Engineer: The target is a cyclic nucleotide-binding domain-containing protein from Dermacoccaceae: MSSAQLKQILAGIDLFTGLSPAAIAQIAESGSNFRSGPGSNVITEGSKDSGLRVVLQGSANVVVGGEDRGQIGVGDYVGELSMIDGAPRSATITAGPEGVETFALSPMAFMPLVRNDGDIAAALLKTLVARLRKVEAAQK

The starting nanobody is: QLQLVESGGGLVQAGGSMRLSCAASRNPLFLYQGWHRQAPGKQRELVAKIIYDEISYADSVKGRFTISRDNTKNTVYLQMNSLKVEDTAVYYCAAISSATYDLYWGQGTQVTVSS

Folding the sequences together gives this model.
């Protein structure tokens, strides 16, 4: 995966709405890419290996409490809130039949960027408020 | 990209039953899946929802309606029993993707309950 392609995928993530290209580049540099073969385990529910996982290529299956929650593909992600609060993994993720390539960003790598850049923090707050409003609106 | 399509509506006599289906065109993770309805001259209202895997119902339908899902078919259902004339409405399904937090609506299916 090229650096430009990674940044383009990251820029499309809802949580990163409003971040500058420079902030997206810092995020891309702070994380790591992983490749997982077909059917292999990527994330285990309950694990304290928290943080953002973004699908860059291929697909993955999601299971919560034994219930199949479907597949995720390119640009989909899990764990974005645990990147902030460090909460344990709430789902098990396994690579799909063609395998999966993912980008991983831990709370330990992400939170210093937020603490050191008020523009990043402000953009995140606006995004989280917008999400809350969308969820509240859907329930009316 | 993502499309929601309702089916199963139609005409039914009061006291009867009907099952609505909402099929998603692809299988993203959803944090919200819900049924809403809009009766003539009224605002759209929530009927039943699954949000963060928790099910809840509007008071007017509790005990009569059941929401369920089949993730292998990307489909959410609304089983409606003991139907009343006041249940007459266009029923819409809605979903929020946990990936993008976008809100999606179906086009609606008419349910008409005759006395």
């Amino acid at each position: 995966m090229s650096s430009a392609q990674l940044k383009q995928i990251l820029a499309g993530i809802d949580l990163f709405t409003g971040l500058s290209p420079a902030a997206i580049a810092q995020i891309a540099e702070s994380g790591s890419n992983f490749r997982s073969g077909p059917g292999s385990n990527v994330i285990t529910e309950g694990s304290k290996d928290s943080g953002l996982r973004v699908v860059l290529q291929g697909s993955a299956n999601v299971v919560v409490g034994g219930e199949d929650r479907g597949q995720i593909g390119v640009g989909d992600y899990v764990g974005e809130l645990s990147m902030i609060d460090g909460a344990p993994r709430s789902a098990t993720i396994t690579a799909g039949p063609e395998g999966v390539e993912t980008f991983a960003l831990s709370p330990m790598a992400f939170m210093p960027l937020v603490r050191n850049d008020g523009d990043i923090a402000a953009a995140l707050l606006k995004t989280l408020v917008a999400r809350l409003r969308k969820v509240e609106a859907a329930q009316k | 990209q993502l499309q929601l399509v309702e089916s199963g509506g139609g005409l039914v006599q009061a006291g009867g039953s009907m099952r609505l289906s909402c099929a998603a065109s692809r299988n993203p993770l959803f944090l919200y899946q819900g049924w809403h309805r809009q009766a003539p001259g009224k605002q759209r209202e929530l009927v039943a929802k699954i949000i963060y895997d928790e099910i809840s119902y509007a008071d007017s339908v509790k005990g009569r309606f059941t929401i369920s899902r089949d993730n292998t078919k990307n489909t959410v259902y609304l089983q409606m029993n003991s139907l009343k004339v006041e249940d007459t409405a266009v029923y819409y399904c809605a979903a929020i993707s946990s990936a993008t937090y976008d809100l999606y609506w179906g086009q609606g299916t008419q349910v008409t309950v005759s006395s």

Where do they meet?

Analyst: Numbering each chain sequentially, rather than by antibody convention, the nanobody covers a target helix from Arg131 to Gln139 and strands bearing Val62, Arg69 and Tyr77. All structures and binding changes here are computed, not measured.

Engineer: What about changing the binder's tyrosine 32 to phenylalanine? In CDR1, it rests against target Ala138 and Gln139 and hydrogen-bonds to the Ala138 backbone.

Analyst: Predicted affinity rises, making this the working design. The ring keeps both contacts without the hydrogen bond, so the hydroxyl may not repay the cost of shedding water.

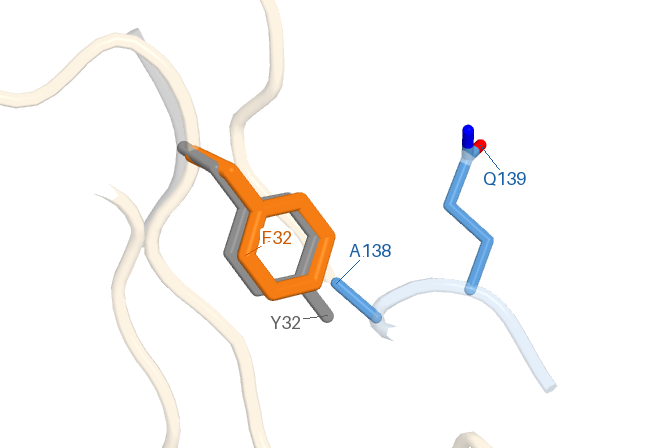
Tyrosine 32 (gray) to phenylalanine (orange), beside target Ala138 and Gln139 (blue). Here and below, any dashes link polar atoms that lie close in one sampled model; some don't hold up in repeat predictions, and the text doesn't count them.

Engineer: Next come leucine 29 to valine, isoleucine 51 to leucine, alanine 99 to asparagine and threonine 100 to serine. Leu29 meets target Val62, Arg69 and Ile72, Ile51 meets Gln139, Ala99's backbone bonds to Tyr77, and Thr100 only grazes the target.

Analyst: The set is predicted to be helpful and is kept. Val29 sits against target Val62 and Gly70, and Leu51 against Val135. Asn99 adds packing with target Asp76 and Tyr77 and a bond to Tyr77's backbone, while Ser100 stays peripheral. The fit may be closer, but no single substitution can take the credit.

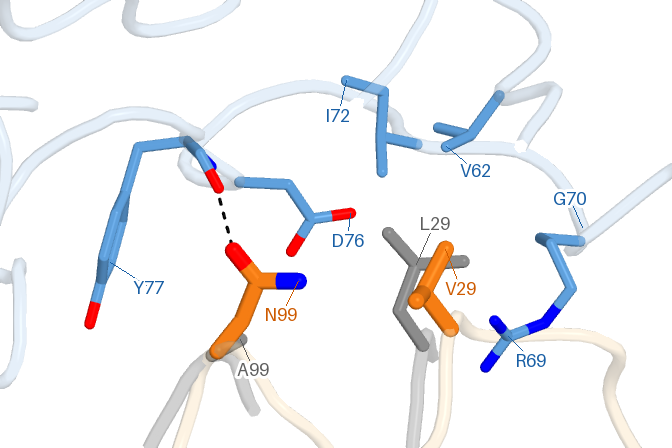
Leucine 29 to valine and alanine 99 to asparagine, with target Val62, Gly70, Asp76 and Tyr77.

Engineer: And phenylalanine 30 to leucine, glutamate 54 to glycine, serine 100 to threonine and aspartate 102 to threonine? Phe30's backbone bonds to target Arg69, and Asp102 forms a salt bridge with target Lys134. The others touch little or nothing.

Analyst: They are predicted to be harmless, and the working design stands. Both interactions disappear, suggesting neither is essential.

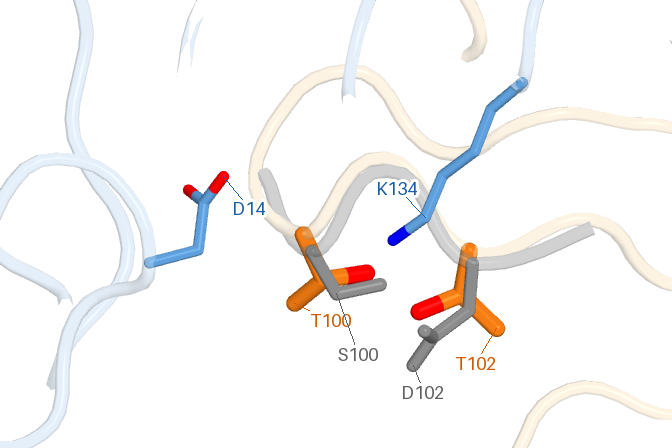
Serine 100 to threonine and aspartate 102 to threonine, near target Asp14 and Lys134.

Engineer: How about leucine 103 to methionine, where CDR3 lies against target Ala137 and Ala138?

Analyst: Predicted affinity holds steady, so leucine stays. Methionine touches only Ala138, probably offering a comparable nonpolar surface.

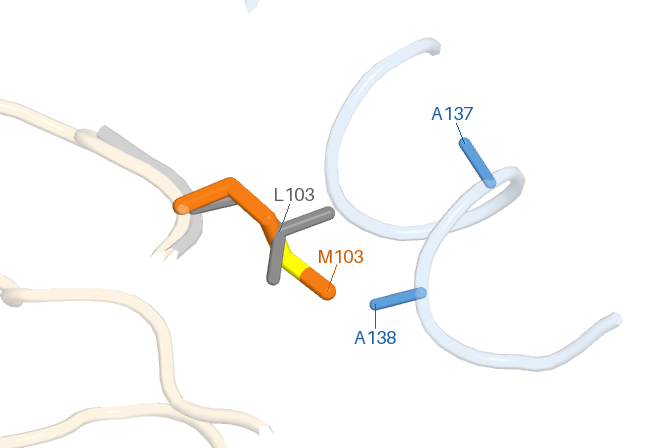
Leucine 103 to methionine, beside target Ala137 and Ala138.

Engineer: The next step changes serine 97 to valine, at a CDR3 position without stable target contact.

Analyst: Predicted affinity rises, and valine is carried forward. It makes no stable contact either, though binder Tyr101 gains packing with target Val135 and loses a backbone bond to Lys134. The branched side chain may shape the loop.

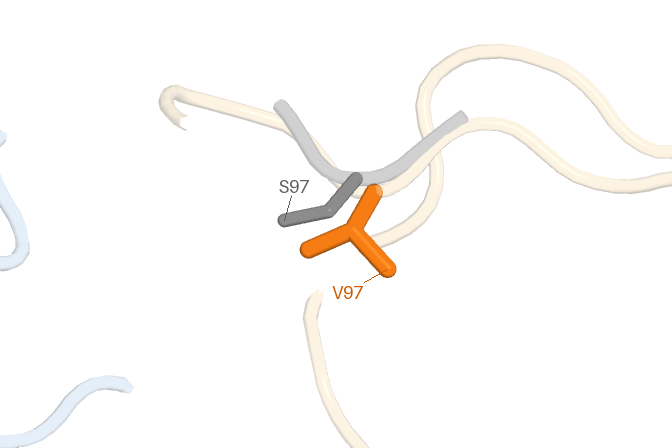
Serine 97 to valine, with no target residue close enough to draw.

Engineer: What of proline 28 to valine? The proline skims target Arg69, Gly70 and Gln71.

Analyst: It is predicted to be harmless and isn't adopted. Valine skims the same residues. Binder Asn27 loses its backbone bond to target Gln71 while binder Asn71 gains contact with target Asp68, perhaps an even trade.

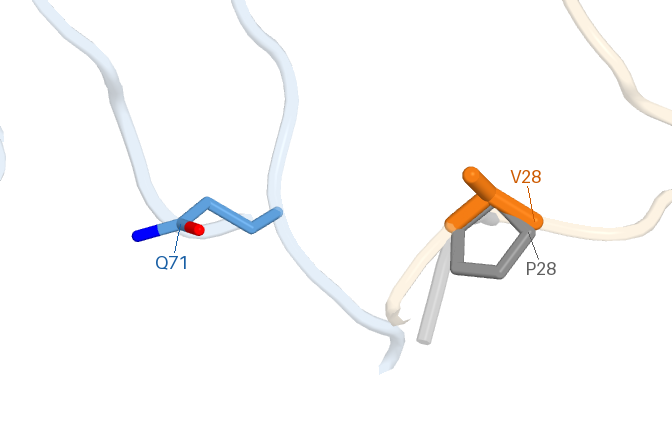
Proline 28 to valine, near target Gln71.

Engineer: And asparagine 27 to glutamate with leucine 51 to phenylalanine? Asn27 has that backbone bond, and Leu51 touches target Val135.

Analyst: Predicted affinity falls sharply, so both are dropped. Phe51 reaches target Val135 and Gln139, but Glu27 loses the bond and binder Val29 leaves target Gly70. A displaced CDR1 or the bulkier ring could be responsible.

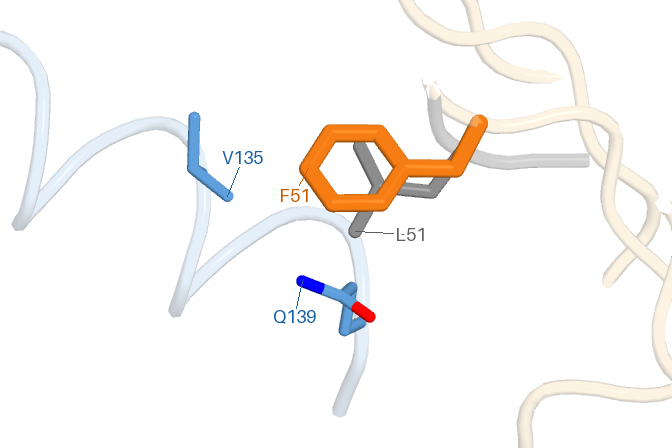
Leucine 51 to phenylalanine, with target Val135 and Gln139.

Engineer: What happens with isoleucine 96 to tyrosine? The isoleucine nestles against target Val135 and Ala138.

Analyst: That is predicted to be very harmful, and isoleucine stays. No reliable binding arrangement emerges. Tyrosine is plausibly too large for this spot against the helix.

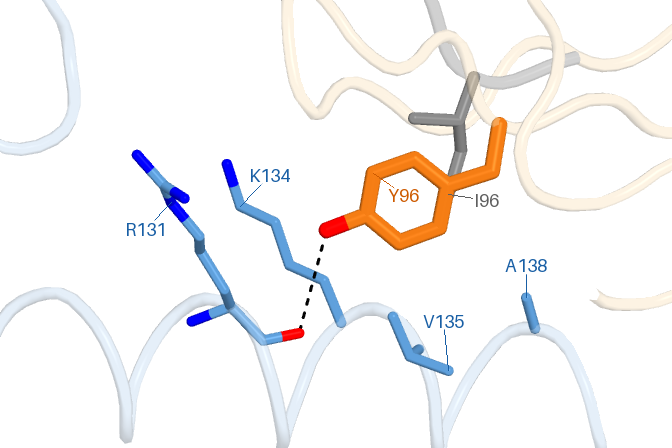
Isoleucine 96 to tyrosine, with target Arg131, Lys134, Val135 and Ala138.

Engineer: Now take phenylalanine 32 to tyrosine, tyrosine 52 to phenylalanine, valine 97 to serine and asparagine 99 to alanine. Phe32 touches target Ala138, Tyr52 brushes Val135, Val97 has no lasting contact, and Asn99 holds Tyr77.

Analyst: Predicted affinity falls steeply, and the working design is unchanged. Tyr32 regains its hydrogen bond, Phe52 and Ser97 lack stable contacts, and Ala99 keeps only its backbone bond. Three substitutions undo parts of earlier favorable steps, which probably contributes.

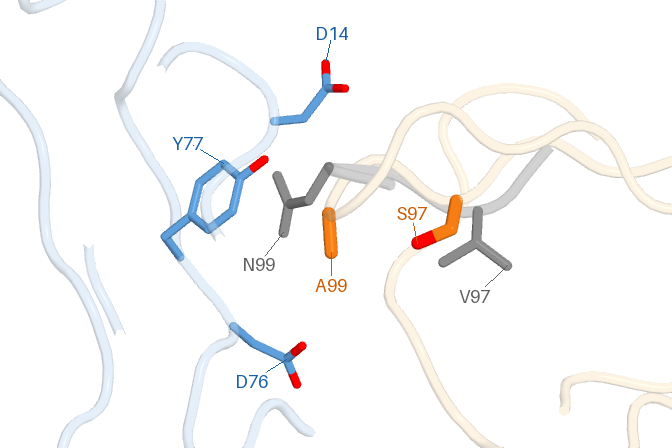
Asparagine 99 to alanine and valine 97 to serine, with target Asp14, Asp76 and Tyr77.

Engineer: What about asparagine 27 to histidine, leucine 31 to methionine, phenylalanine 32 to leucine and tyrosine 101 to glutamine? On the target, Asn27 bonds to Gln71, Leu31 grazes Val135, Phe32 meets Ala138, and Tyr101 covers Arg131 and Val135.

Analyst: Together they are predicted to be very harmful and are discarded. The binder can't be placed with confidence, so blaming the two lost aromatic rings is only a guess.

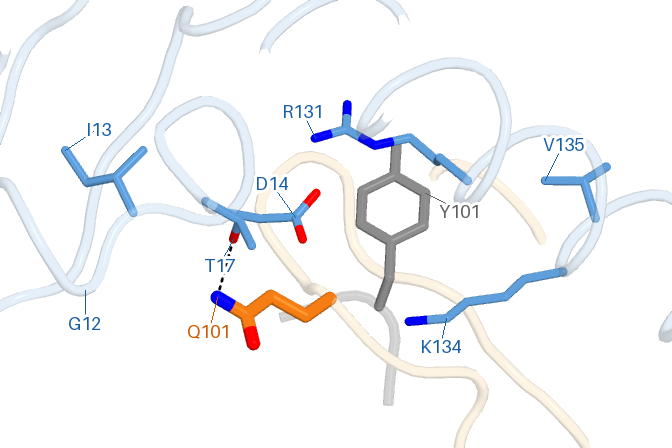
Tyrosine 101 to glutamine, with target Asp14, Arg131, Lys134 and Val135.

Engineer: And asparagine 27 to glycine, leucine 31 to arginine, isoleucine 96 to tyrosine and serine 100 to methionine? Asn27 and Ile96 hold the target's strand and helix respectively, while the others touch lightly.

Analyst: Predicted affinity falls a long way, and none is kept. The new contacts are uncertain. Tyr96 alone was damaging and may be explanation enough.

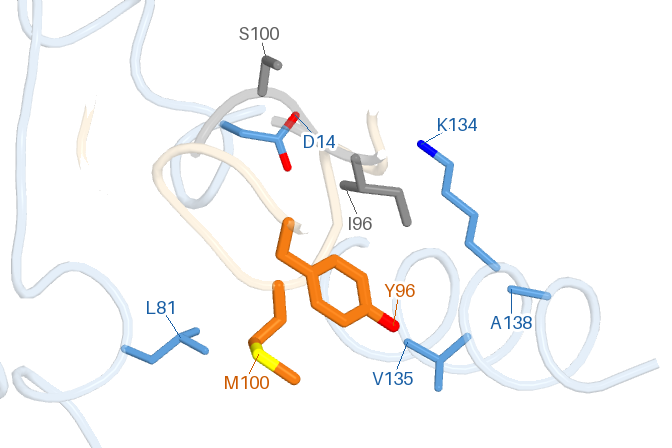
Isoleucine 96 to tyrosine and serine 100 to methionine, with target Asp14, Lys134, Val135 and Ala138.

Engineer: Next are leucine 31 to valine and glutamate 54 to serine. Leu31 grazes target Val135, and Glu54 has no regular partner.

Analyst: The pair is predicted to be helpful and joins the working design. Their own contacts are unchanged. Binder Asn71 gains packing with target Asp68 and Ser100 gains a backbone bond to target Lys134, while Asn99's backbone releases target Tyr77. These shifts don't clearly explain the gain.

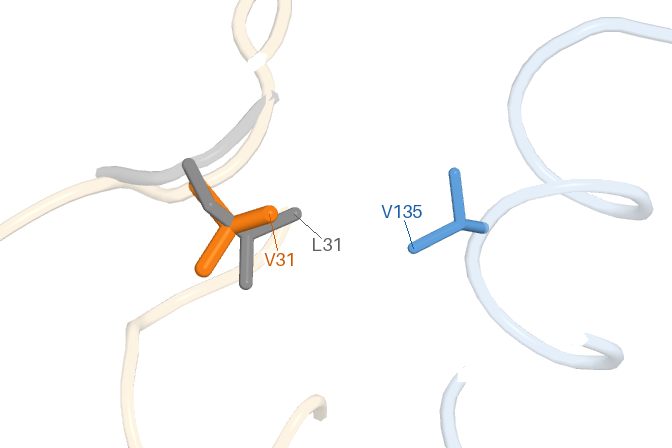
Leucine 31 to valine, near target Val135.

Engineer: How does valine 29 to glutamine fare? Valine lies against target Val62 and Gly70.

Analyst: Predicted affinity falls markedly, so valine remains. Glutamine instead leans on target Arg69 and bonds to its backbone, while binder Asn27 and Ser100 lose their backbone bonds. A long polar side chain seems ill suited to this nonpolar patch.

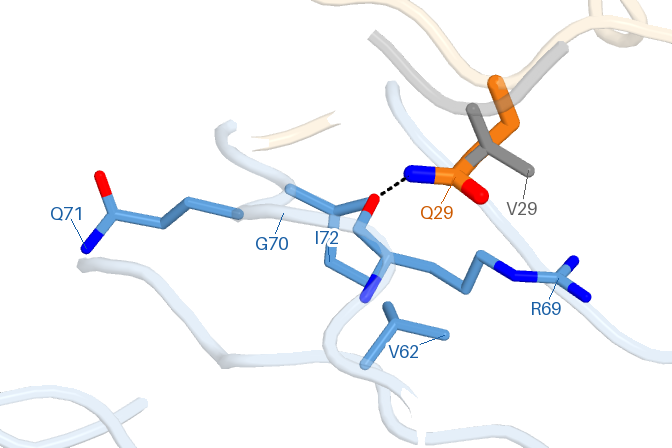
Valine 29 to glutamine, with target Val62, Arg69 and Gly70.

Engineer: And tyrosine 101 to aspartate, where the ring covers target Arg131 and Val135?

Analyst: This is predicted to be strongly harmful and is left out. Aspartate gains a backbone bond to target Lys134 but loses the packing and sits near target Asp14, where like charges probably repel.

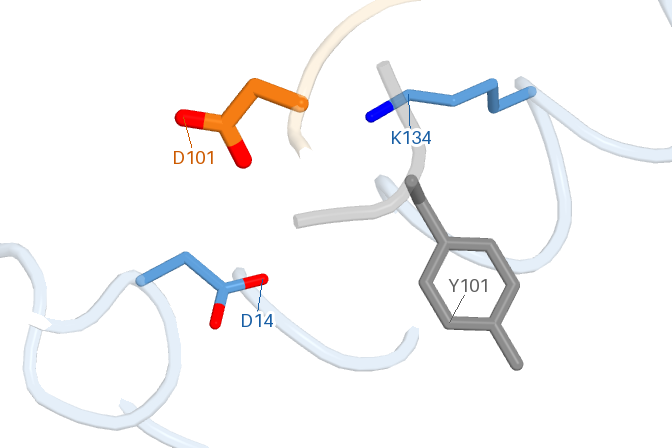
Tyrosine 101 to aspartate, with the old binder overlaid on the new pose, near target Asp14 and Lys134.

Engineer: What about serine 54 to arginine? This CDR2 serine has no stable target contact.

Analyst: Predicted affinity is about the same, and serine stays. Arginine finds no lasting partner either, which likely explains why.

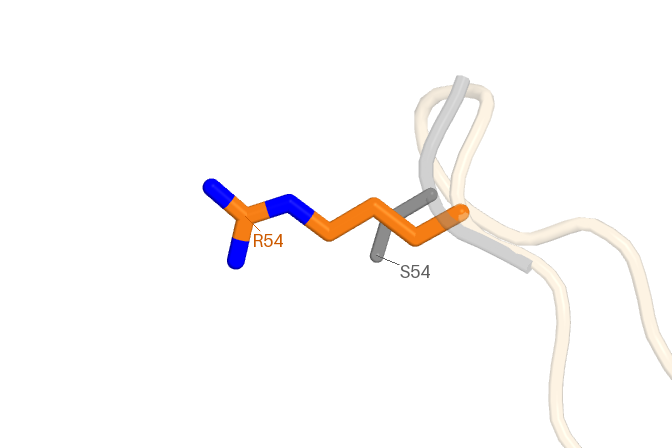
Serine 54 to arginine, with no target residue near enough to show.

Engineer: Which design ranks highest overall?

Analyst: The one carrying Val29, Val31, Phe32, Leu51, Ser54, Val97, Asn99 and Ser100. Its interface is confidently modelled, with predicted affinity far above the start: QLQLVESGGGLVQAGGSMRLSCAASRNPVFVFQGWHRQAPGKQRELVAKILYDSISYADSVKGRFTISRDNTKNTVYLQMNSLKVEDTAVYYCAAIVSNSYDLYWGQGTQVTVSS

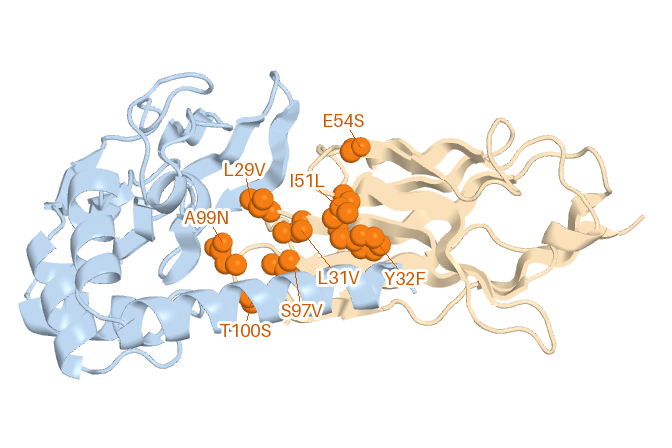
The final complex, with the target pale blue, the binder pale orange and side chains that differ from the start as orange spheres.

Engineer: So what does this target want from a binder?

Analyst: The predictions favor nonpolar packing along its helix: binder Phe32 on Ala138, Leu51 and Ile96 on Val135, and the Tyr101 ring across Arg131 and Val135. On its strands, they favor compact binder Val29 against Val62 and Gly70, with hydrogen bonds from binder Asn27 to Gln71 and Asn99 to Tyr77. Val97 appears to help indirectly, and the choices at 27, 51 and 99 rest only on combined substitutions.

Binder positions 28, 54 and 103 tolerate the changes tried. The predictions argue against a bulky ring at 96, a long polar side chain at 29 and a negative charge at 101, and a new hydrogen bond doesn't appear to make up for lost packing.